# Substitutions in a minibinder against a Mycena protease-family protein

The target is a ubiquitin-like protease family profile domain-containing protein from Mycena, possibly a single domain of it.

Target sequence: MAPESYPLIIAHYNLPNHGTRTEHWSLVALVDRKMGHVMEIAGNSNSYTYLPRQVRRFSQSKNLRGGYLVGFIAADQIKELEDSLRQVPVVRYDPSFDCQTWILDAVRFIKTARPECITEDTRESTIRRELDDEKERWNTGEDTVEERLFPS

Starting minibinder: QELTPEEEEEMREVMSQIVIILEQNDGPDDIDEDDVEYYLSMFFPGNPFDIDDLLEYFKDFLR

Structure prediction before any mutation:
Amino acid sequence: MAPESYPLIIAHYNLPNHGTRTEHWSLVALVDRKMGHVMEIAGNSNSYTYLPRQVRRFSQSKNLRGGYLVGFIAADQIKELEDSLRQVPVVRYDPSFDCQTWILDAVRFIKTARPECITEDTRESTIRRELDDEKERWNTGEDTVEERLFPS
Amino acid sequence: QELTPEEEEEMREVMSQIVIILEQNDGPDDIDEDDVEYYLSMFFPGNPFDIDDLLEYFKDFLR
């Protein structure tokens, strides 16, 4: 019996009401549409904090705009992945560093440390293009990644 | 307390992120104030504002 693996996505979210930053990004190992393991930084330039967390309502965020499937992670490896991402630097007081920068760094870290987990092209330009395409799917009412991976 | 425009923008940006976190934890209709307080305390350490004032600000933000 093959070990259970979960899709690994970069999820993106509308950031309402503010700023020059228009989207939040997170890295998510999806168990299903609702259950997932979210790896992200949150806060602001003064307080950015790495927040690995398990969620029960992933798809219920009104701000979720889908995501880009980048690979897969074995269920028994998720804890180690979460722990290892503490090694990815969280930079404060730098206007060029935000949640998206951290996600790009995290994906780069994974490609080096766990290359088997990443099956797709994860260059920044590819990630941005794929997320733009996904936002268009959301805008036109087409299925987003979590709906495509876990059909009702 | 009066916030500068910069401080208000930073607070609202953080509050937007807290909304996303709690929507995925509890759902958009069941957000727990203890969880709100937890994340506000995390992102505003040494904050000169009363936590009760921040919670009231957050409730207005949700509307």

All structures and binding outcomes here are computational predictions, and none has been measured.

## Round 1: E9F and F43H

With E9F in helix 1 and F43H in helix 2, the binder is predicted to bind more weakly than the starting design, which remains the reference, meaning the best design so far.

Binder F43 rests against target A42 and G43, and its backbone hydrogen-bonds to target S47. Histidine loses these contacts and leans on target L51 instead. Position 9 only grazes target H18 with either side chain. The smaller, more polar ring at 43 is the likelier cause, although the two substitutions are not separated.

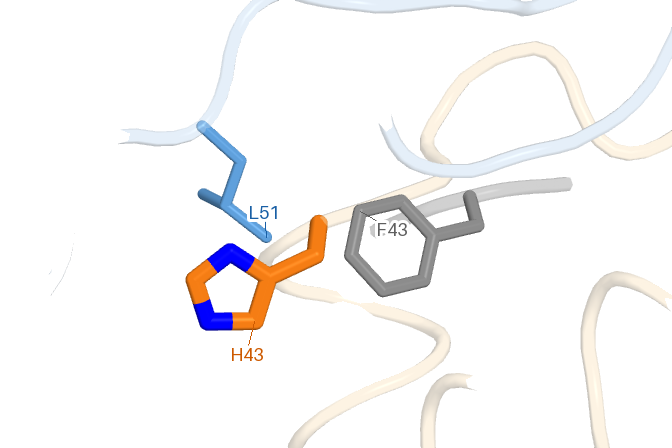
F43H near target L51, with the old binder laid onto the new pose, the old side chain in gray, the new one in orange and target residues in blue. Throughout, dashed lines are the polar contacts of just the one model drawn; the text goes by what most predictions agree on, which may be fewer bonds.

## Round 2: I21D and F61L

Combining I21D in helix 1 with F61L in helix 3 is computed to be unfavorable, so neither is kept.

Binder I21 lies against target R53, and aspartate adds a salt bridge to that contact. Leucine at 61 loses the phenylalanine's faint touch on target N17. A new salt bridge need not be a net gain: aspartate is costly to strip of water and is a poor helix former. F61L may also contribute.

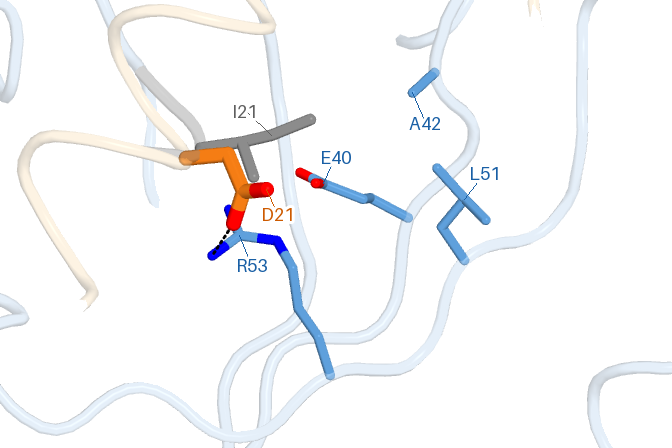
I21D with target E40, A42, L51 and R53.

## Round 3: M42L

M42L, in helix 2, leaves predicted binding essentially unchanged and is not adopted.

The binder's methionine sits against target L51, whereas leucine only skims L51 and S47. Both side chains are hydrophobic and similar in size, and the closer contact seems to matter little.

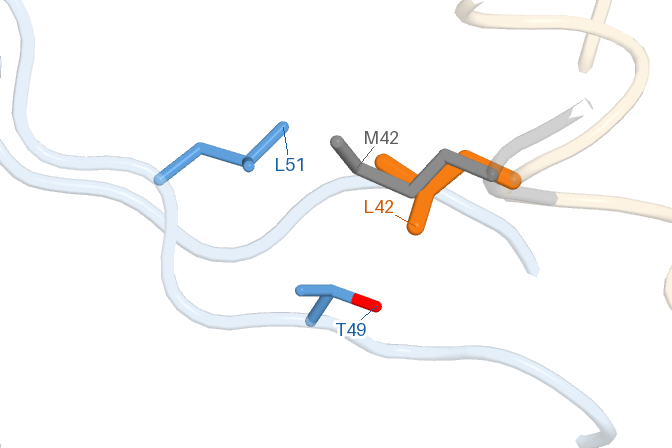
M42L with target T49 and L51.

## Round 4: P28G and F43D

P28G, in the loop after helix 1, together with F43D is predicted to destabilize the complex severely. The reference stands.

The variant cannot be placed reliably on the target, so only the old contacts offer clues. Binder P28 touches target Q60 and K62, and F43 covers target A42 and G43. Aspartate would put a charge on that small nonpolar patch, while glycine would loosen the loop. Either could be responsible.

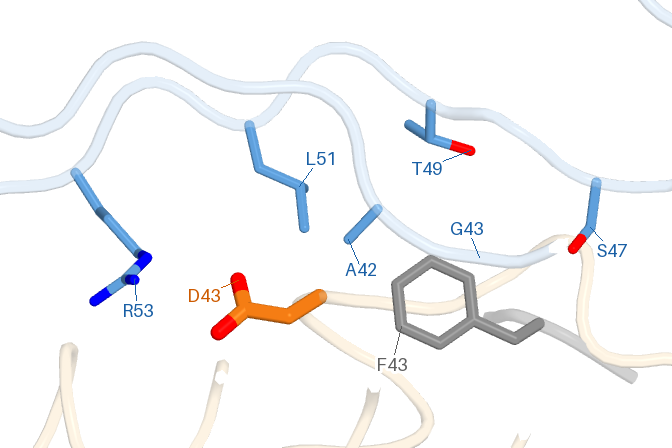
F43D, with the variant laid onto the earlier design's pose, near target A42, G43, S47, T49, L51 and R53.

## Round 5: E23R and Y39S

A binder carrying E23R in helix 1 and Y39S in helix 2 is predicted to bind far more weakly, and both are discarded.

Again, no trustworthy pose emerges. In the reference, binder E23 hydrogen-bonds to target S61 and the backbone of K62. Arginine would replace an acceptor with a longer, positive donor beside that lysine. Binder Y39 has only marginal contact with target L51, though shrinking it could disturb the binder's own fold.

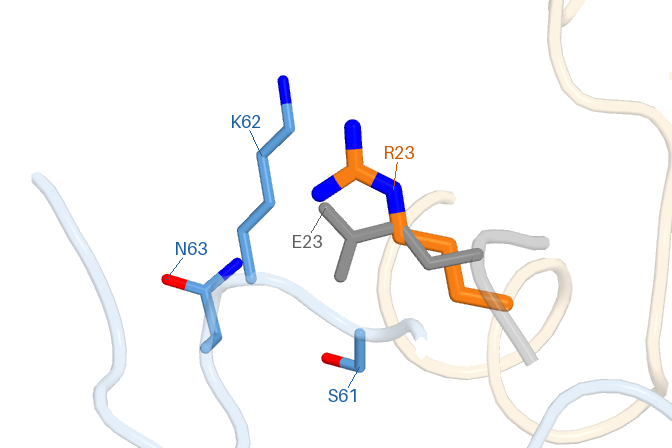
E23R, with the variant laid onto the earlier design's pose, near target S61, K62 and N63.

## Round 6: P28D

The loop substitution P28D is computed to be neutral, and the reference keeps its proline.

Aspartate gives up the contacts with target Q60 and K62 and finds no lasting partner. Those contacts therefore look dispensable. This shifts suspicion in round 4 toward F43D, although glycine could affect the loop differently from aspartate.

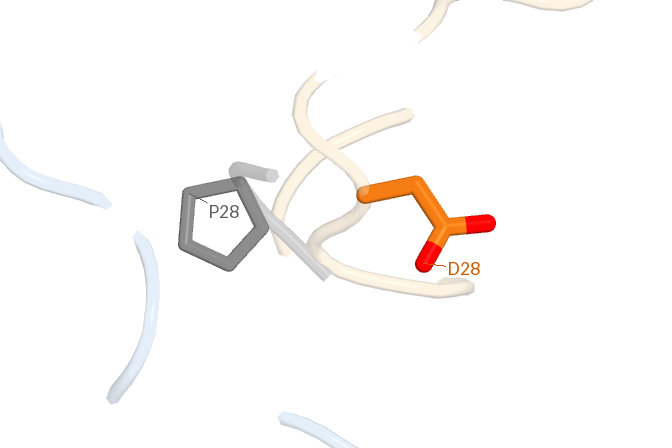
P28D, with the old binder laid onto the new pose and no target residue close enough to be drawn.

## Round 7: D26E

D26E, in the same loop, makes no appreciable difference to predicted binding and is not retained.

Binder D26 brushes target R57, while E26 hydrogen-bonds to it through the binder's backbone. The substitution preserves the charge, and the added bond brings no evident benefit.

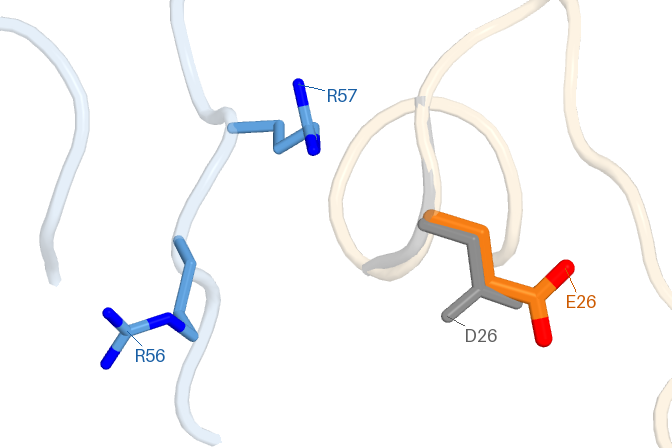
D26E with target R56 and R57.

## Round 8: Q24A

Q24A, near the end of helix 1, is predicted to stabilize the complex and becomes the reference.

Binder Q24 reaches among target Y13, V55, R57, F58 and S61, hydrogen-bonding to Y13, R53 and the backbone of F58. Alanine keeps only the contact with V55 and the backbone-to-backbone bonds with R56 and R57. Farther along the helix, binder E10 and E13 gain hydrogen bonds to target N46 and N44, respectively.

Fewer contacts at one position can thus give a better design. Glutamine may be too bulky or too costly to bury here, whereas alanine favors the helix and may let it settle more comfortably.

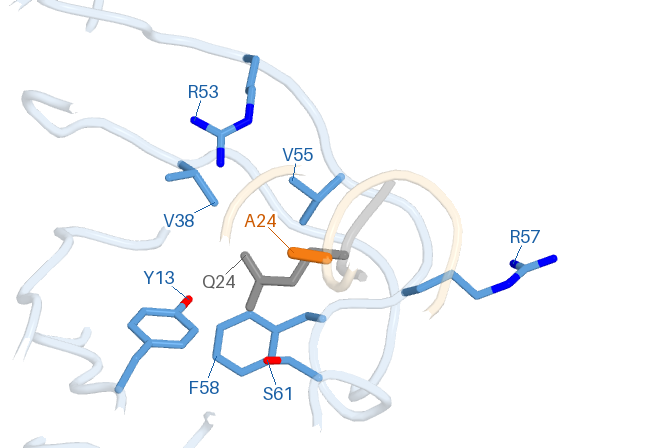
Q24A with target Y13, V38, R53, V55, R57, F58 and S61.

## Round 9: E23T

On its own, E23T in helix 1 is computed to be unfavorable, so the glutamate stays.

Binder E23 now hydrogen-bonds to target S61, N63 and the backbone of K62. Threonine remains against S61 and K62 but keeps only the bond to the K62 backbone. The site appears to need glutamate's reach and carboxylate, which also fits round 5. Threonine's lower helix propensity may add to the cost.

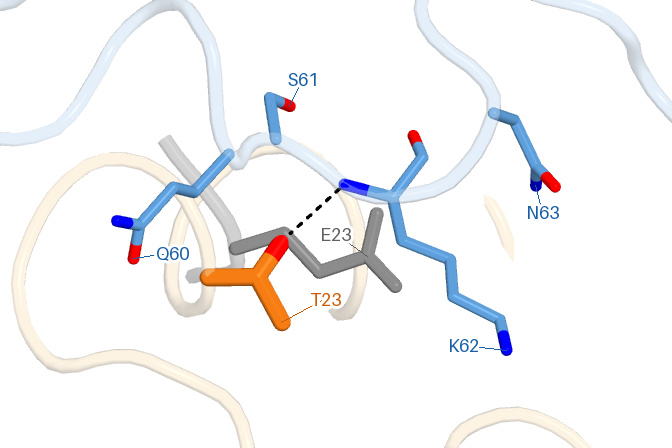
E23T with target Q60, S61, K62 and N63.

## Round 10: G27P, E37K and M42L

With G27P in the loop and E37K and M42L in helix 2, the design is predicted to bind more tightly. All three enter the reference.

Binder G27 hardly reaches target R57 and Q60, but proline settles against R57. Neighboring binder N25 trades a hydrogen bond with target R53 for one with the Q54 backbone, and gains contact with V55. Position 37 has no persistent target partner before or after, and L42 touches target T49 and L51 as methionine does.

Since M42L alone is neutral in round 3, a stiffer, better-seated loop is an attractive explanation. An indirect effect of the charge reversal at 37 cannot be excluded.

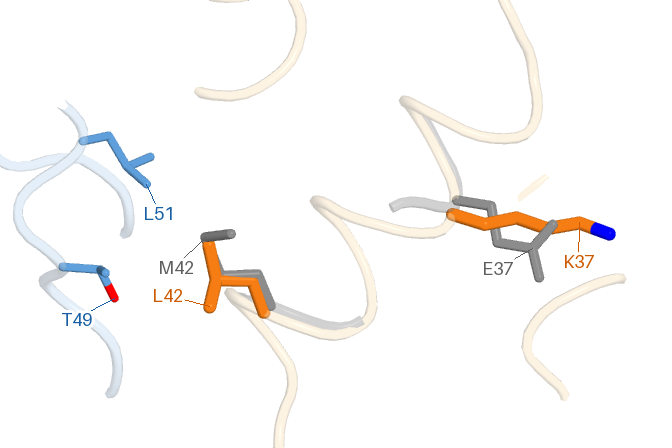
M42L and E37K, with target T49 and L51.

## Round 11: A24L and P27Y

A24L at the end of helix 1 and P27Y in the loop are together computed to be strongly unfavorable, and the reference is unchanged.

Leucine preserves the backbone bonds to target R56 and R57 and touches target Y13 as well as V55. Tyrosine largely loses proline's contact with R57. Leucine and glutamine both reach target Y13, and both occur in designs that fare worse than their alanine counterparts, suggesting limited room at 24. Losing the rigid proline could matter just as much.

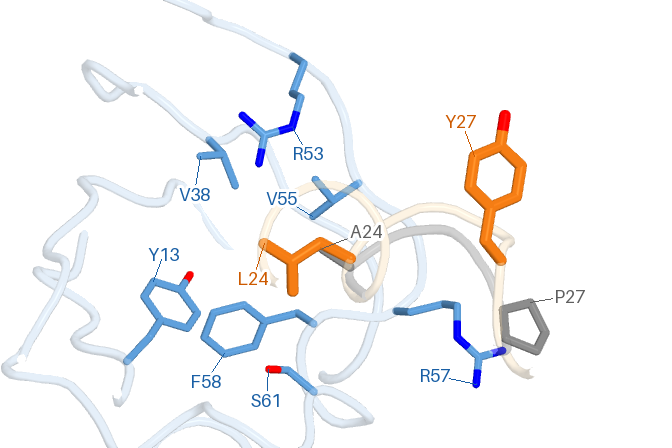
A24L and P27Y with target Y13, V38, R53, V55, R57, F58 and S61.

## Round 12: E9D, E23R and D26V

E9D and E23R in helix 1, with D26V in the loop, are predicted to weaken binding greatly. None is carried forward.

No reliable pose is obtained. In the reference, binder E9 has no lasting partner, D26 forms a salt bridge with target R56, and E23 hydrogen-bonds along target S61 to N63. E23R is shared with round 5, where the pose is also lost, making it the leading suspect, though it is not isolated in either round.

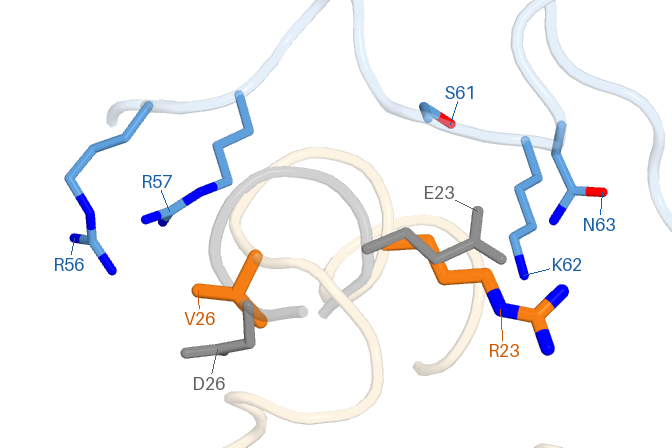
E23R and D26V with target R56, R57, S61, K62 and N63.

## Round 13: E13Y and F43L

Pairing E13Y in helix 1 with F43L in helix 2 is predicted to stabilize the complex, giving a new reference.

Binder E13 touches target H18 and hydrogen-bonds to N44. Tyrosine instead spreads across target L15, R21 and N44 and hydrogen-bonds to Y48. Nearby, binder E10 gains a salt bridge with target R21 and a hydrogen bond to N44, and binder E9 bonds to target H18. Leucine at 43 still covers target A42, G43 and L51 and keeps the backbone bond to S47.

Tyrosine's broad ring and polar tip seem suited to this mixed surface, while leucine supplies the nonpolar character that histidine and aspartate lack. The credit belongs to the pair.

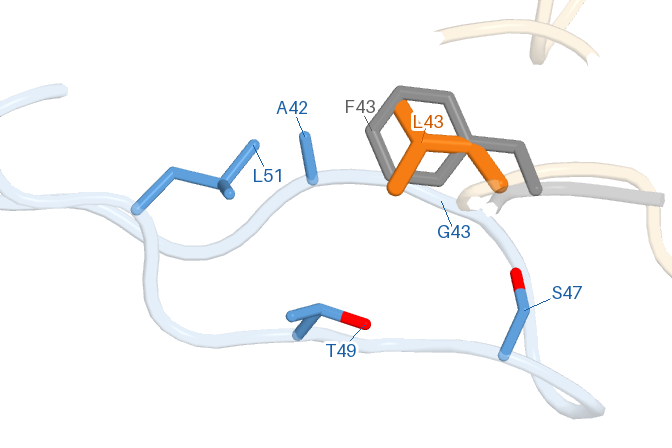
F43L with target A42, G43, S47, T49 and L51.

## Round 14: R12K, S16A and D26V

R12K and S16A in helix 1, plus D26V in the loop, leave predicted binding about where it is, and are not kept.

Lysine loses binder R12's hydrogen bond to the target N17 backbone. Alanine sits against target L15 and P16 just as serine does, and valine gives up the salt bridge with target R56. Unless the effects cancel, these polar contacts contribute little. Tolerance of D26V here also strengthens the case against E23R in round 12.

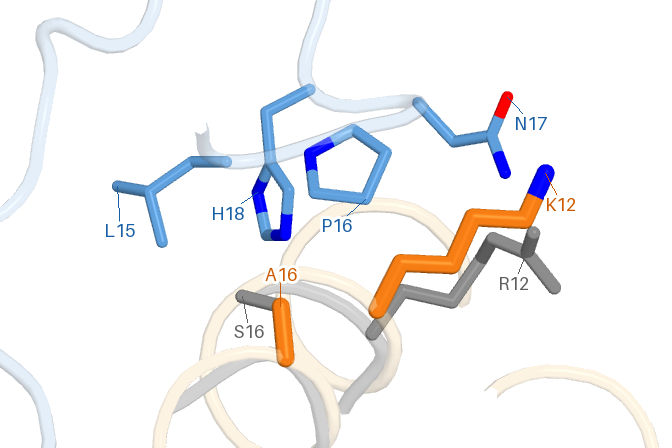
S16A and R12K with target L15, P16, N17 and H18.

## Round 15: E23W and P28D

The variant with E23W in helix 1 and P28D in the loop is predicted to bind much more weakly and is dropped.

Tryptophan leans on target K62 but loses glutamate's hydrogen bonds to S61 and N63. Binder D28 gains a salt bridge with target R57, where proline only grazes K62. P28D alone is neutral in an earlier background, so the bulky indole, unable to accept hydrogen bonds as a carboxylate does, is the probable cause.

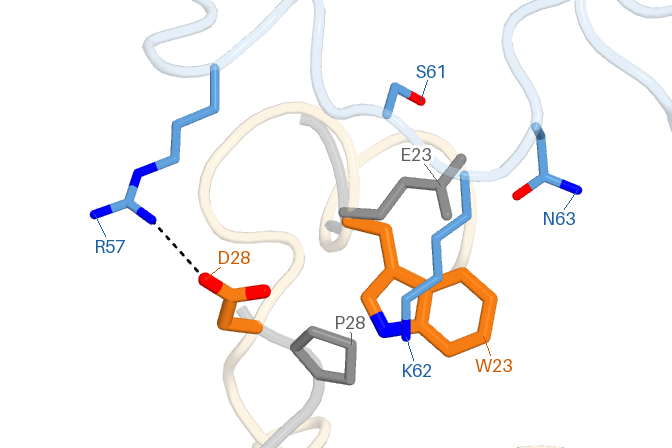
E23W and P28D with target R57, S61, K62 and N63.

## Round 16: P45E and F61G

P45E, in the loop after helix 2, and F61G in helix 3 are computed to have little net effect. The reference holds.

Glutamate loosens binder P45's contact with target S47, and glycine loses F61's contacts with target N17. The hydrogen bonds from binder E9 and R12 to target H18 and N17 also disappear, although R12 finds H18 instead. These contacts look peripheral, and the tolerance at 61 points toward I21D as the problem in round 2.

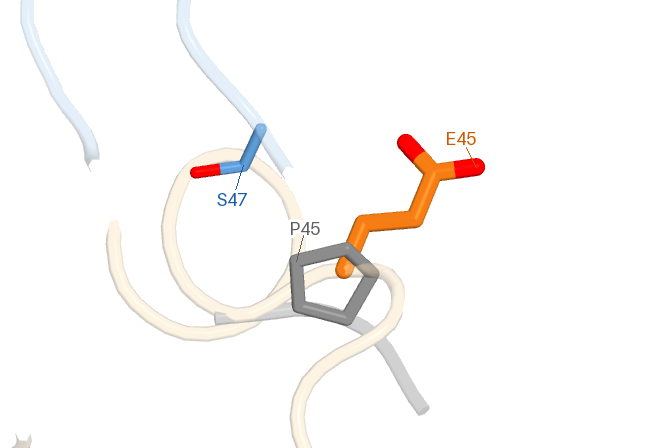
P45E with target S47.

## Round 17: Q17M

Q17M, in helix 1, is predicted to destabilize the complex, so glutamine is retained.

Binder Q17 rests on target A42 and hydrogen-bonds to the G43 backbone. Methionine touches more of the target, including H24, A42, G43 and C99, but cannot make that bond. Binder E9 and R12 lose hydrogen bonds too, but similar losses are tolerated in round 16. The likely cost is a target backbone group left without its polar partner.

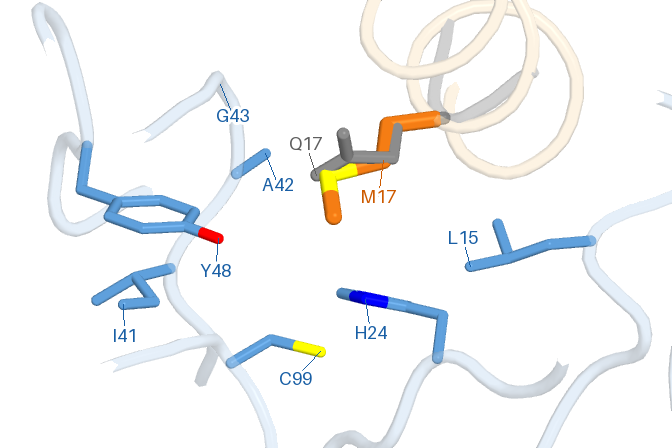
Q17M with target L15, H24, I41, A42, G43, Y48 and C99.

## The final design

The best design is the reference from round 13, carrying E13Y, Q24A, G27P, E37K, M42L and F43L. It is predicted to bind far more tightly than the start, with a confidently modelled interface.

Final sequence: QELTPEEEEEMRYVMSQIVIILEANDPPDDIDEDDVKYYLSLLFPGNPFDIDDLLEYFKDFLR

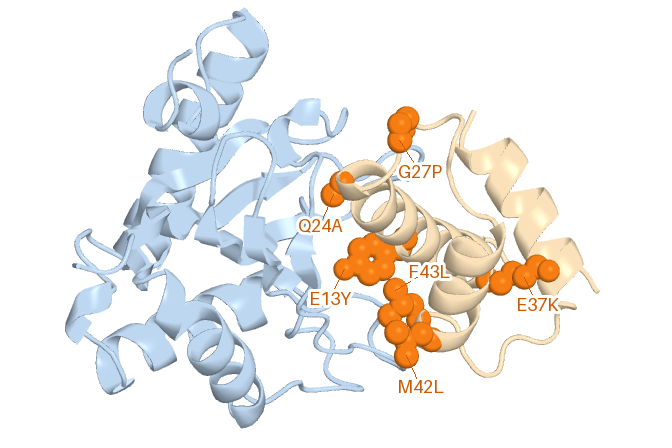
The whole final complex, with the target in pale blue, the binder in pale orange and side chains that differ from the start as orange spheres.

## What this target wants from a binder

The predictions favor an interface carried mainly by binder helix 1, and single substitutions give the clearest guidance. Position 17 does best with glutamine bonded to the target G43 backbone, and position 23 with glutamate bonded to target S61 and N63. Position 24 favors a small alanine against target V55, with its backbone bonded to R56 and R57.

Combined substitutions suggest, less firmly, tyrosine at binder position 13 against target L15, R21 and N44, and proline at 27 against target R57. They also point to hydrophobic side chains at 21, beside target R53, and at 43, over target A42 and G43. Binder positions 12, 16, 26, 28, 42, 45 and 61 appear more forgiving.

The predictions argue against replacing binder E23, especially with arginine or tryptophan, and against methionine at 17, bulk at 24, aspartate at 21, or polar side chains at 43. Extra contacts and new salt bridges do not by themselves improve predicted binding, which seems to depend more on each side chain suiting the space and hydrogen-bonding needs of its site.